User: The target is an AlpA family phage regulatory protein from Pseudomonas.

Target sequence: MSQAEVTESQRTVDELLPTRLVEKATGLERQTLVRLPGFPRFVVLSMRADGRPAKIAWLKSEVDAWILARAAQRKPTQAPTEPA

Starting minibinder: SEEAEDRLMDQVHEALERRLGKKIDYQDFFKLGVAFIEKKLKEEPKPDPERVAREFEAYLRSQ

A model of the two together, with the target as the first chain:
Amino acid sequence: MSQAEVTESQRTVDELLPTRLVEKATGLERQTLVRLPGFPRFVVLSMRADGRPAKIAWLKSEVDAWILARAAQRKPTQAPTEPA
Amino acid sequence: SEEAEDRLMDQVHEALERRLGKKIDYQDFFKLGVAFIEKKLKEEPKPDPERVAREFEAYLRSQ
């Protein structure tokens, strides 16, 4: 199942998301994301070309999958009663 | 700024590799060091990368 699904879905171009879009999508800062267990590892887009700093990004499909997994794990809370 | 953070990250990474005499995976370095670097930039607009590398190395050795 997953092997056949991966084969067909590889025709879909994945996207590389820069830091600002990943922070917006997750609501977390870059320094938090890189330390968060289970969050996808970044890829380096540009590594010391022309002496410039490396730029990093994340694969959209991996970030999306992480978000969906977190949403599926959420539990009902009593958050509407903040005052206690 | 993110550009200033990325520049210092790169400079400290290079300095740290020179000081330790070995290659350090950039993703591992980034994970361990990004908060340290961001705090240094908040404390000083243009910190010396060599000094920051020495301080970070000392922190890692003390663990």

Advisor: All structures and outcomes here come from computational prediction, with nothing measured in an assay.

User: What does F30→R do? In binder helix 2, F30 rests against target R30, V34, F42 and I56.

Advisor: Predicted affinity decreases, and the mutant cannot be placed reliably. Arginine probably suits this largely nonpolar patch poorly, especially beside target R30.

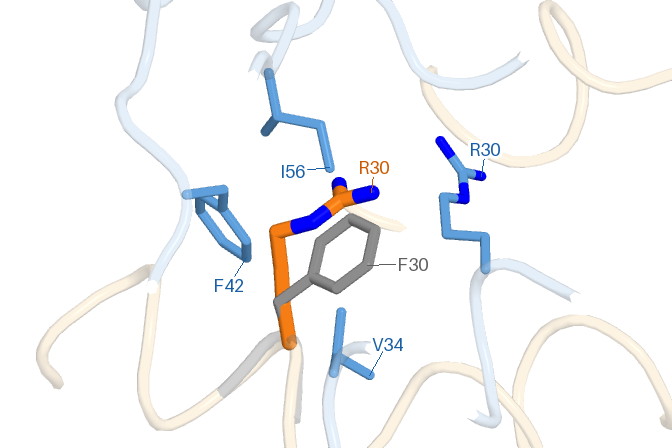
F30→R near target R30, V34, F42 and I56, with the old side chain gray, the new one orange and target residues blue. Throughout, dashed lines are the polar contacts of just the one model drawn; a bond that most other predictions lack is treated as absent in the text.

User: Back on the starting design, what about D6→W/Q27→V? D6 in helix 1 forms a salt bridge with target R30, and Q27 in helix 2 touches target R41 and F42.

Advisor: This mutant ranks worse, with no dependable pose. Losing the salt bridge may matter, but the swaps cannot be judged separately.

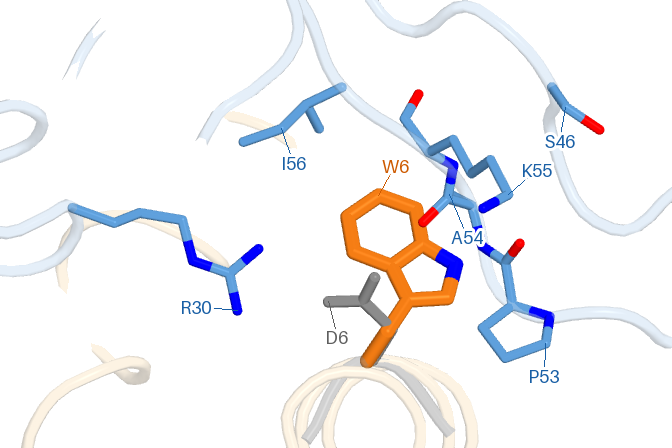
D6→W near target R30, K55 and I56.

User: And S1→M/K31→E? Loop residue S1 has no lasting target contact, while K31 in helix 2 lies against target R35.

Advisor: The pair underperforms in silico. Glutamate might be expected to attract target R35, but the placement is uncertain and contacts offer no explanation.

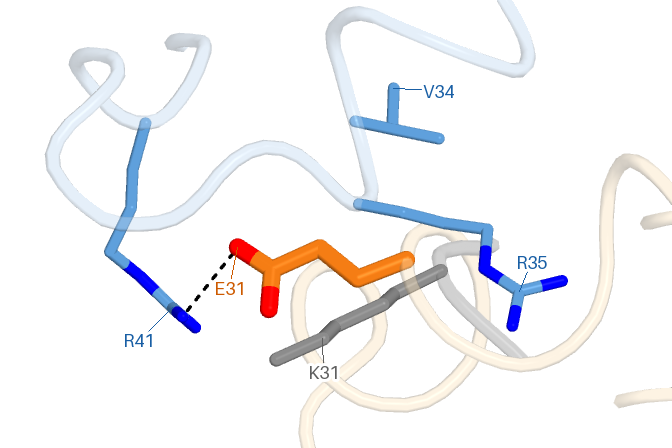
K31→E near target V34, R35 and R41.

User: How about E14→V/E17→K/E38→F? E14 and E17 in helix 1 graze target R48, and E38 in helix 2 meets target Q31.

Advisor: Predicted affinity is lower, and no clear pose emerges. Removing acids and adding lysine plausibly weakens attraction to this arginine-rich surface.

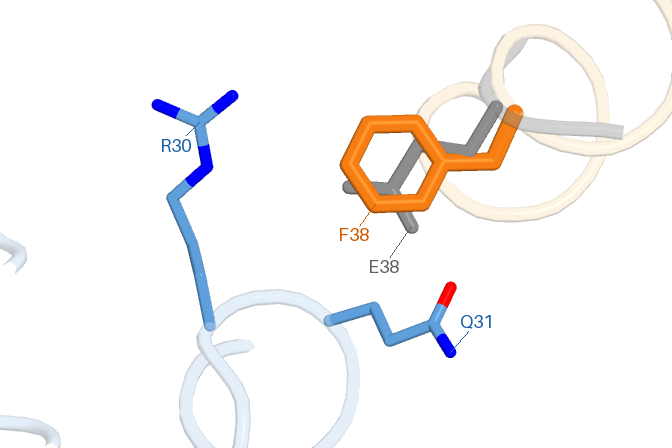
E38→F beside target R30 and Q31.

User: What if F30→V shrinks the side chain facing target R30, V34, F42 and I56?

Advisor: Predicted affinity increases, and this mutant becomes the parent. Valine keeps contact with target V34 and F42, while binder Y26 reaches target V44. Binder E2 trades its salt bridge with target R30 for hydrogen bonds to the backbone of target T19 and R20. A smaller nonpolar residue may let the helices settle differently.

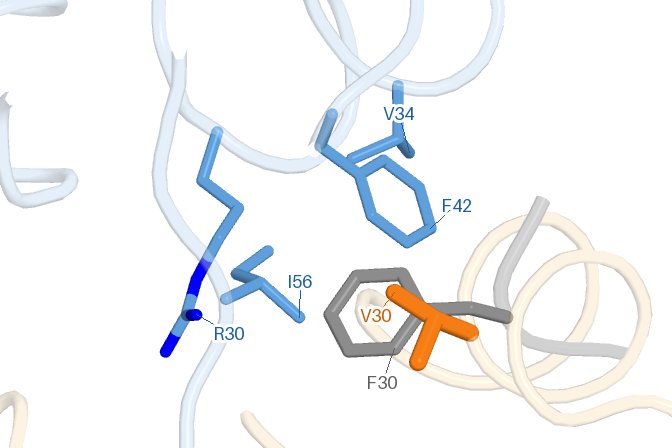
F30→V among target R30, V34, F42 and I56.

User: What does V34→F do to this parent? Binder V34, in helix 2, contacts target R30 and Q31.

Advisor: The mutant ranks far worse and lacks a reliable pose. The ring may be too bulky for the way this parent sits.

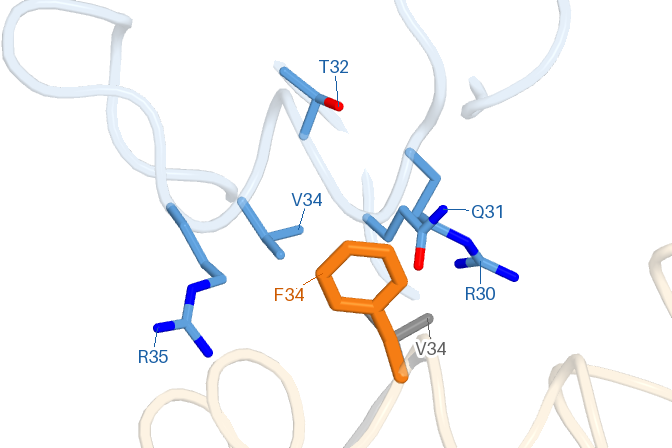
Binder V34→F near target R30, Q31 and V34.

User: And E2→R/E14→A/V34→F? In helix 1, E2 touches target P18, hydrogen-bonds to target T19 and R20, and pairs with target K55. E14 now forms a salt bridge with target R52, and binder V34 meets target R30 and Q31.

Advisor: Predicted affinity decreases sharply, leaving the placement unresolved. Losing those salt bridges could contribute, though the phenylalanine alone already causes a large drop.

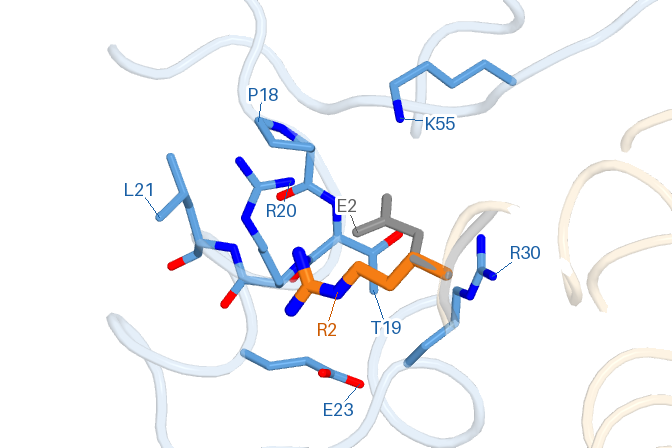
E2→R near target T19, R20, E23 and K55.

User: What about L32→H? This helix 2 leucine only brushes target R35.

Advisor: It is a far poorer predicted binder, without a trustworthy pose. So light a contact does not explain so large an effect.

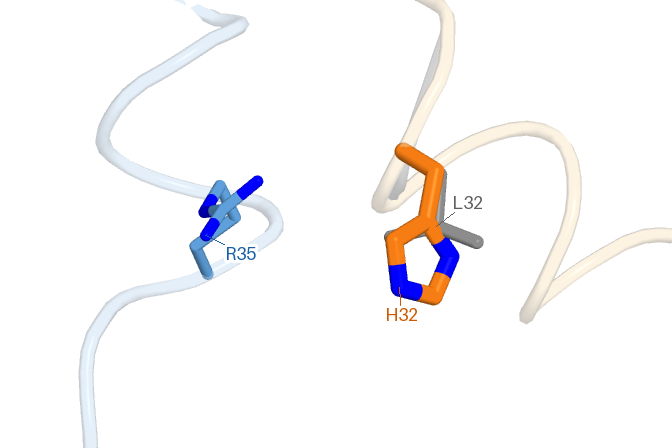
L32→H beside target R35.

User: How does E2→R fare alone, replacing the glutamate held by target P18, T19, R20 and K55?

Advisor: It underperforms heavily in silico, and its position on the target is unclear. Reversing the charge probably disrupts this parent's anchor at target K55 and the nearby backbone.

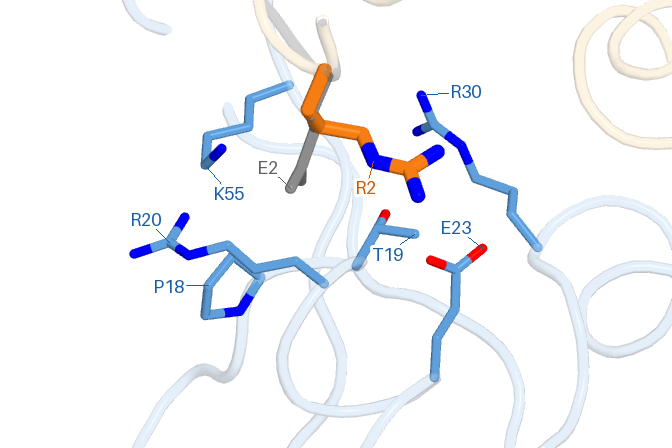
E2→R near target P18, T19, R20 and K55.

User: And E2→R/L32→H, changing both that anchor and the leucine skimming target R35?

Advisor: Predicted affinity is much lower than the parent's, again with no settled pose. Histidine apparently cannot make up for the lost anchor here.

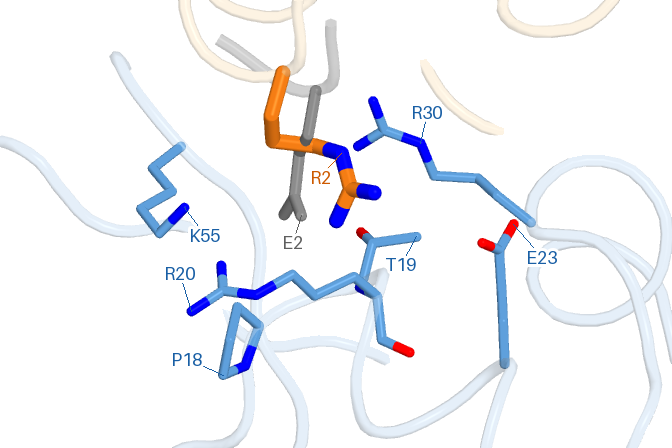
E2→R with target T19, E23, R30 and K55.

User: What about M9→L/E14→A/V34→F? M9 in helix 1 grazes target R30, E14 pairs with target R52, and binder V34 touches target R30 and Q31.

Advisor: This mutant ranks far worse and has no convincing placement. The ring may still fit poorly, and alanine cannot keep the salt bridge.

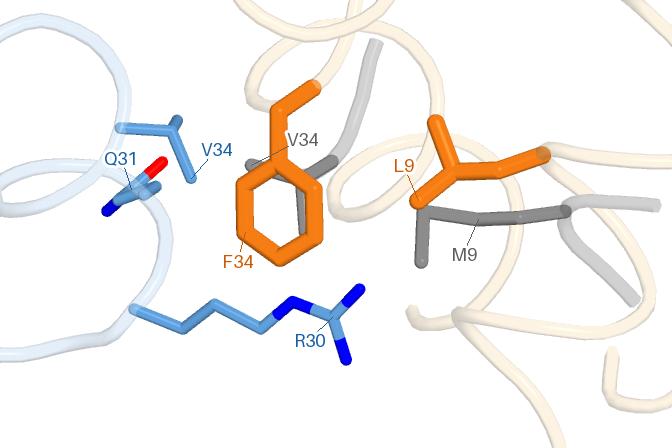
Binder V34→F and M9→L near target R30, Q31 and V34.

User: And E2→R/L32→H/V34→F? The old residues contact target P18, T19, R20 and K55 from position 2, R35 faintly from 32, and R30 and Q31 from 34.

Advisor: Predicted affinity increases greatly, making this the new parent. Binder R2 forms a salt bridge with target E23, despite lying against the like-charged target R30. H32 hydrogen-bonds to target R35, and F34 covers target R30, Q31 and V34.

Elsewhere, binder Y26 gains target I56, and E38 hydrogen-bonds to target Q31 while nearing the like-charged target E29. Binder D6 loses its bridge to target K55, and D10 its bonds to target R52. Each swap alone ranks far worse, so together they probably support a shifted arrangement that none can hold separately.

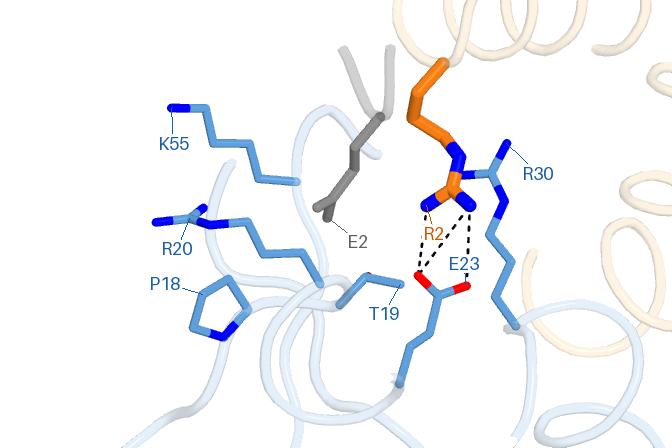
E2→R among target R20, E23, R30 and K55.

User: From that parent, what does R2→S/D6→E do? R2 pairs with target E23 and touches target R30, which forms a salt bridge with binder D6.

Advisor: The result is a much poorer predicted binder with an uncertain pose. Serine cannot keep the bridge to target E23, and the longer acid may misalign, but neither effect is isolated.

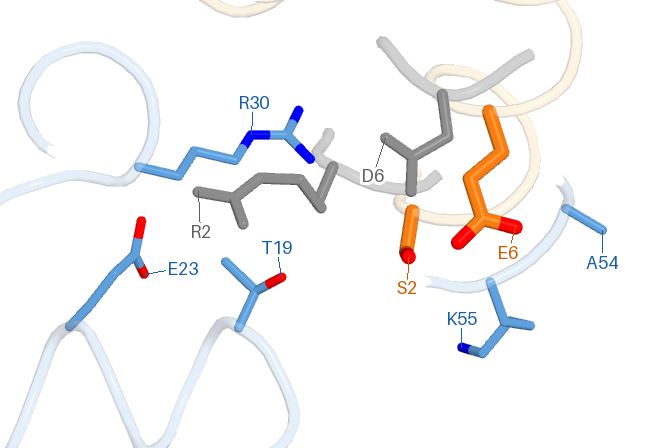
R2→S and D6→E near target E23, R30 and K55.

User: And R2→S/K31→M/F34→T? Besides R2's link to target E23, K31 has a backbone hydrogen bond with target R35, and F34 lies over target R30, Q31 and V34.

Advisor: Predicted affinity decreases steeply, and the complex is poorly defined. Giving up both the charge pair and the ring probably undoes the cooperating set.

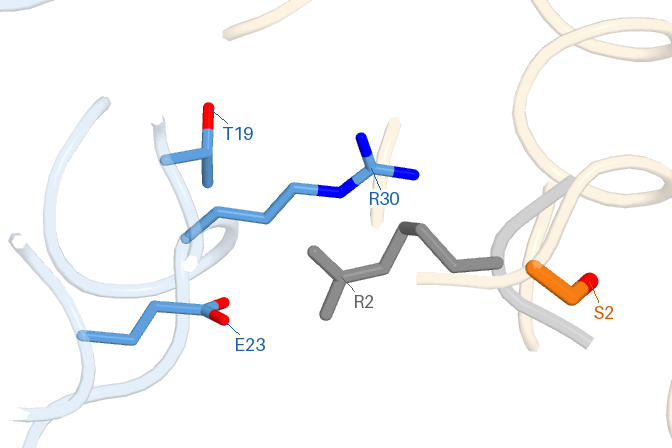
R2→S near target T19, E23 and R30.

User: What about Y26→I? This helix 2 tyrosine nestles against target F42, P53 and I56.

Advisor: It ranks worse. Isoleucine retains only target F42, and binder D10 loses its salt bridge with target R48. The shorter side chain seems unable to span the patch.

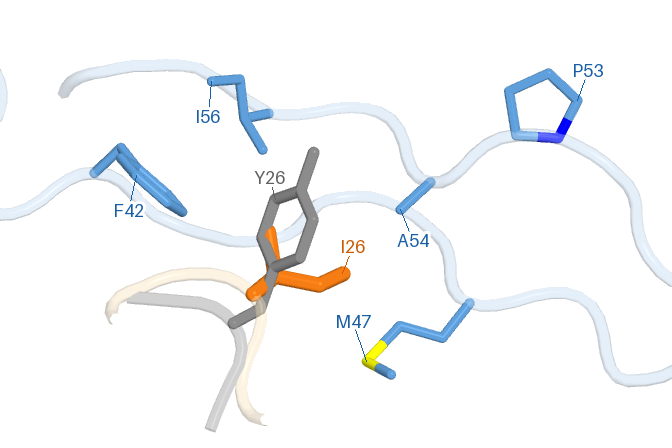
Y26→I near target F42, P53 and I56.

User: And M9→L/V30→L? M9 has no consistent target contact in this parent, and V30 touches target V34 and F42.

Advisor: The mutant outperforms the parent in silico, and both swaps are kept. L30 contacts target F42 and I56, L9 skims target R30, and binder D10 regains a salt bridge and backbone hydrogen bond with target R52. Leucine may fill the nonpolar patch more fully than valine, although neither swap can take sole credit.

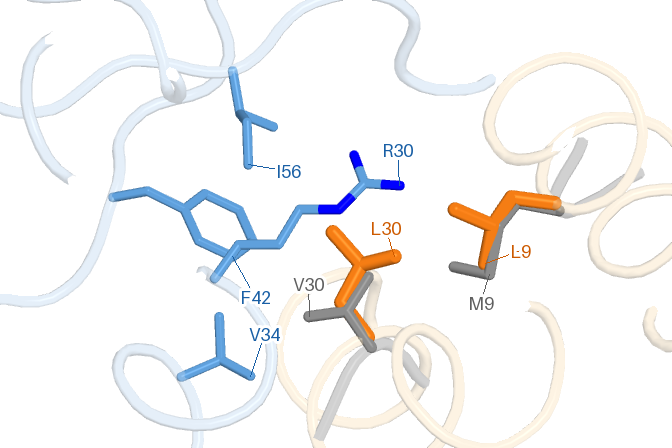
V30→L and M9→L near target R30, V34, F42 and I56.

User: Which design ranks best overall?

Advisor: The one carrying E2→R/M9→L/F30→L/L32→H/V34→F, which ranks far better than the start and has a confidently predicted interface.

Final sequence: SREAEDRLLDQVHEALERRLGKKIDYQDFLKHGFAFIEKKLKEEPKPDPERVAREFEAYLRSQ

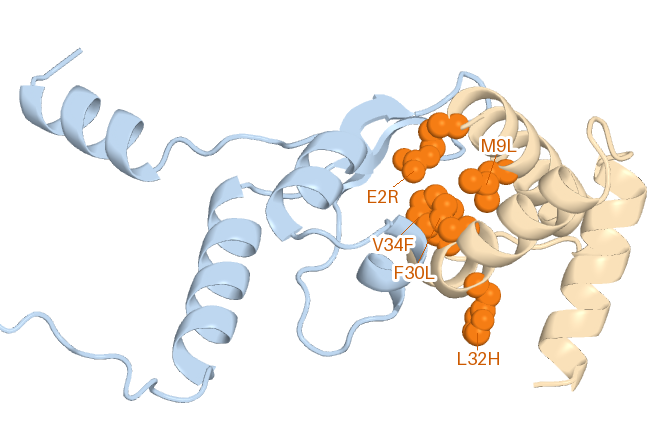
The final complex, with the target pale blue, the binder pale orange and side chains that differ from the start as orange spheres.

User: What does this target want from a binder?

Advisor: The predictions favor a nonpolar center on binder helix 2: an aromatic Y26 across target F42, P53 and I56, beside a medium-sized aliphatic residue at 30. Around it, binder Q27, K31 and E38 make hydrogen bonds with target F42, R35 and Q31, respectively. On helix 1, they favor acids facing arginines, with E5 and D6 at target R30 and D10 at target R48 and R52.

They also favor arginine at 2 for target E23, histidine at 32 for target R35 and phenylalanine at 34 over target R30, Q31 and V34, but only as a set. They argue against splitting that set, putting arginine at binder position 30 or trading the ring at 26 for isoleucine. Less certainly, since those swaps come in groups, they disfavor removing the acids that face the target's arginines.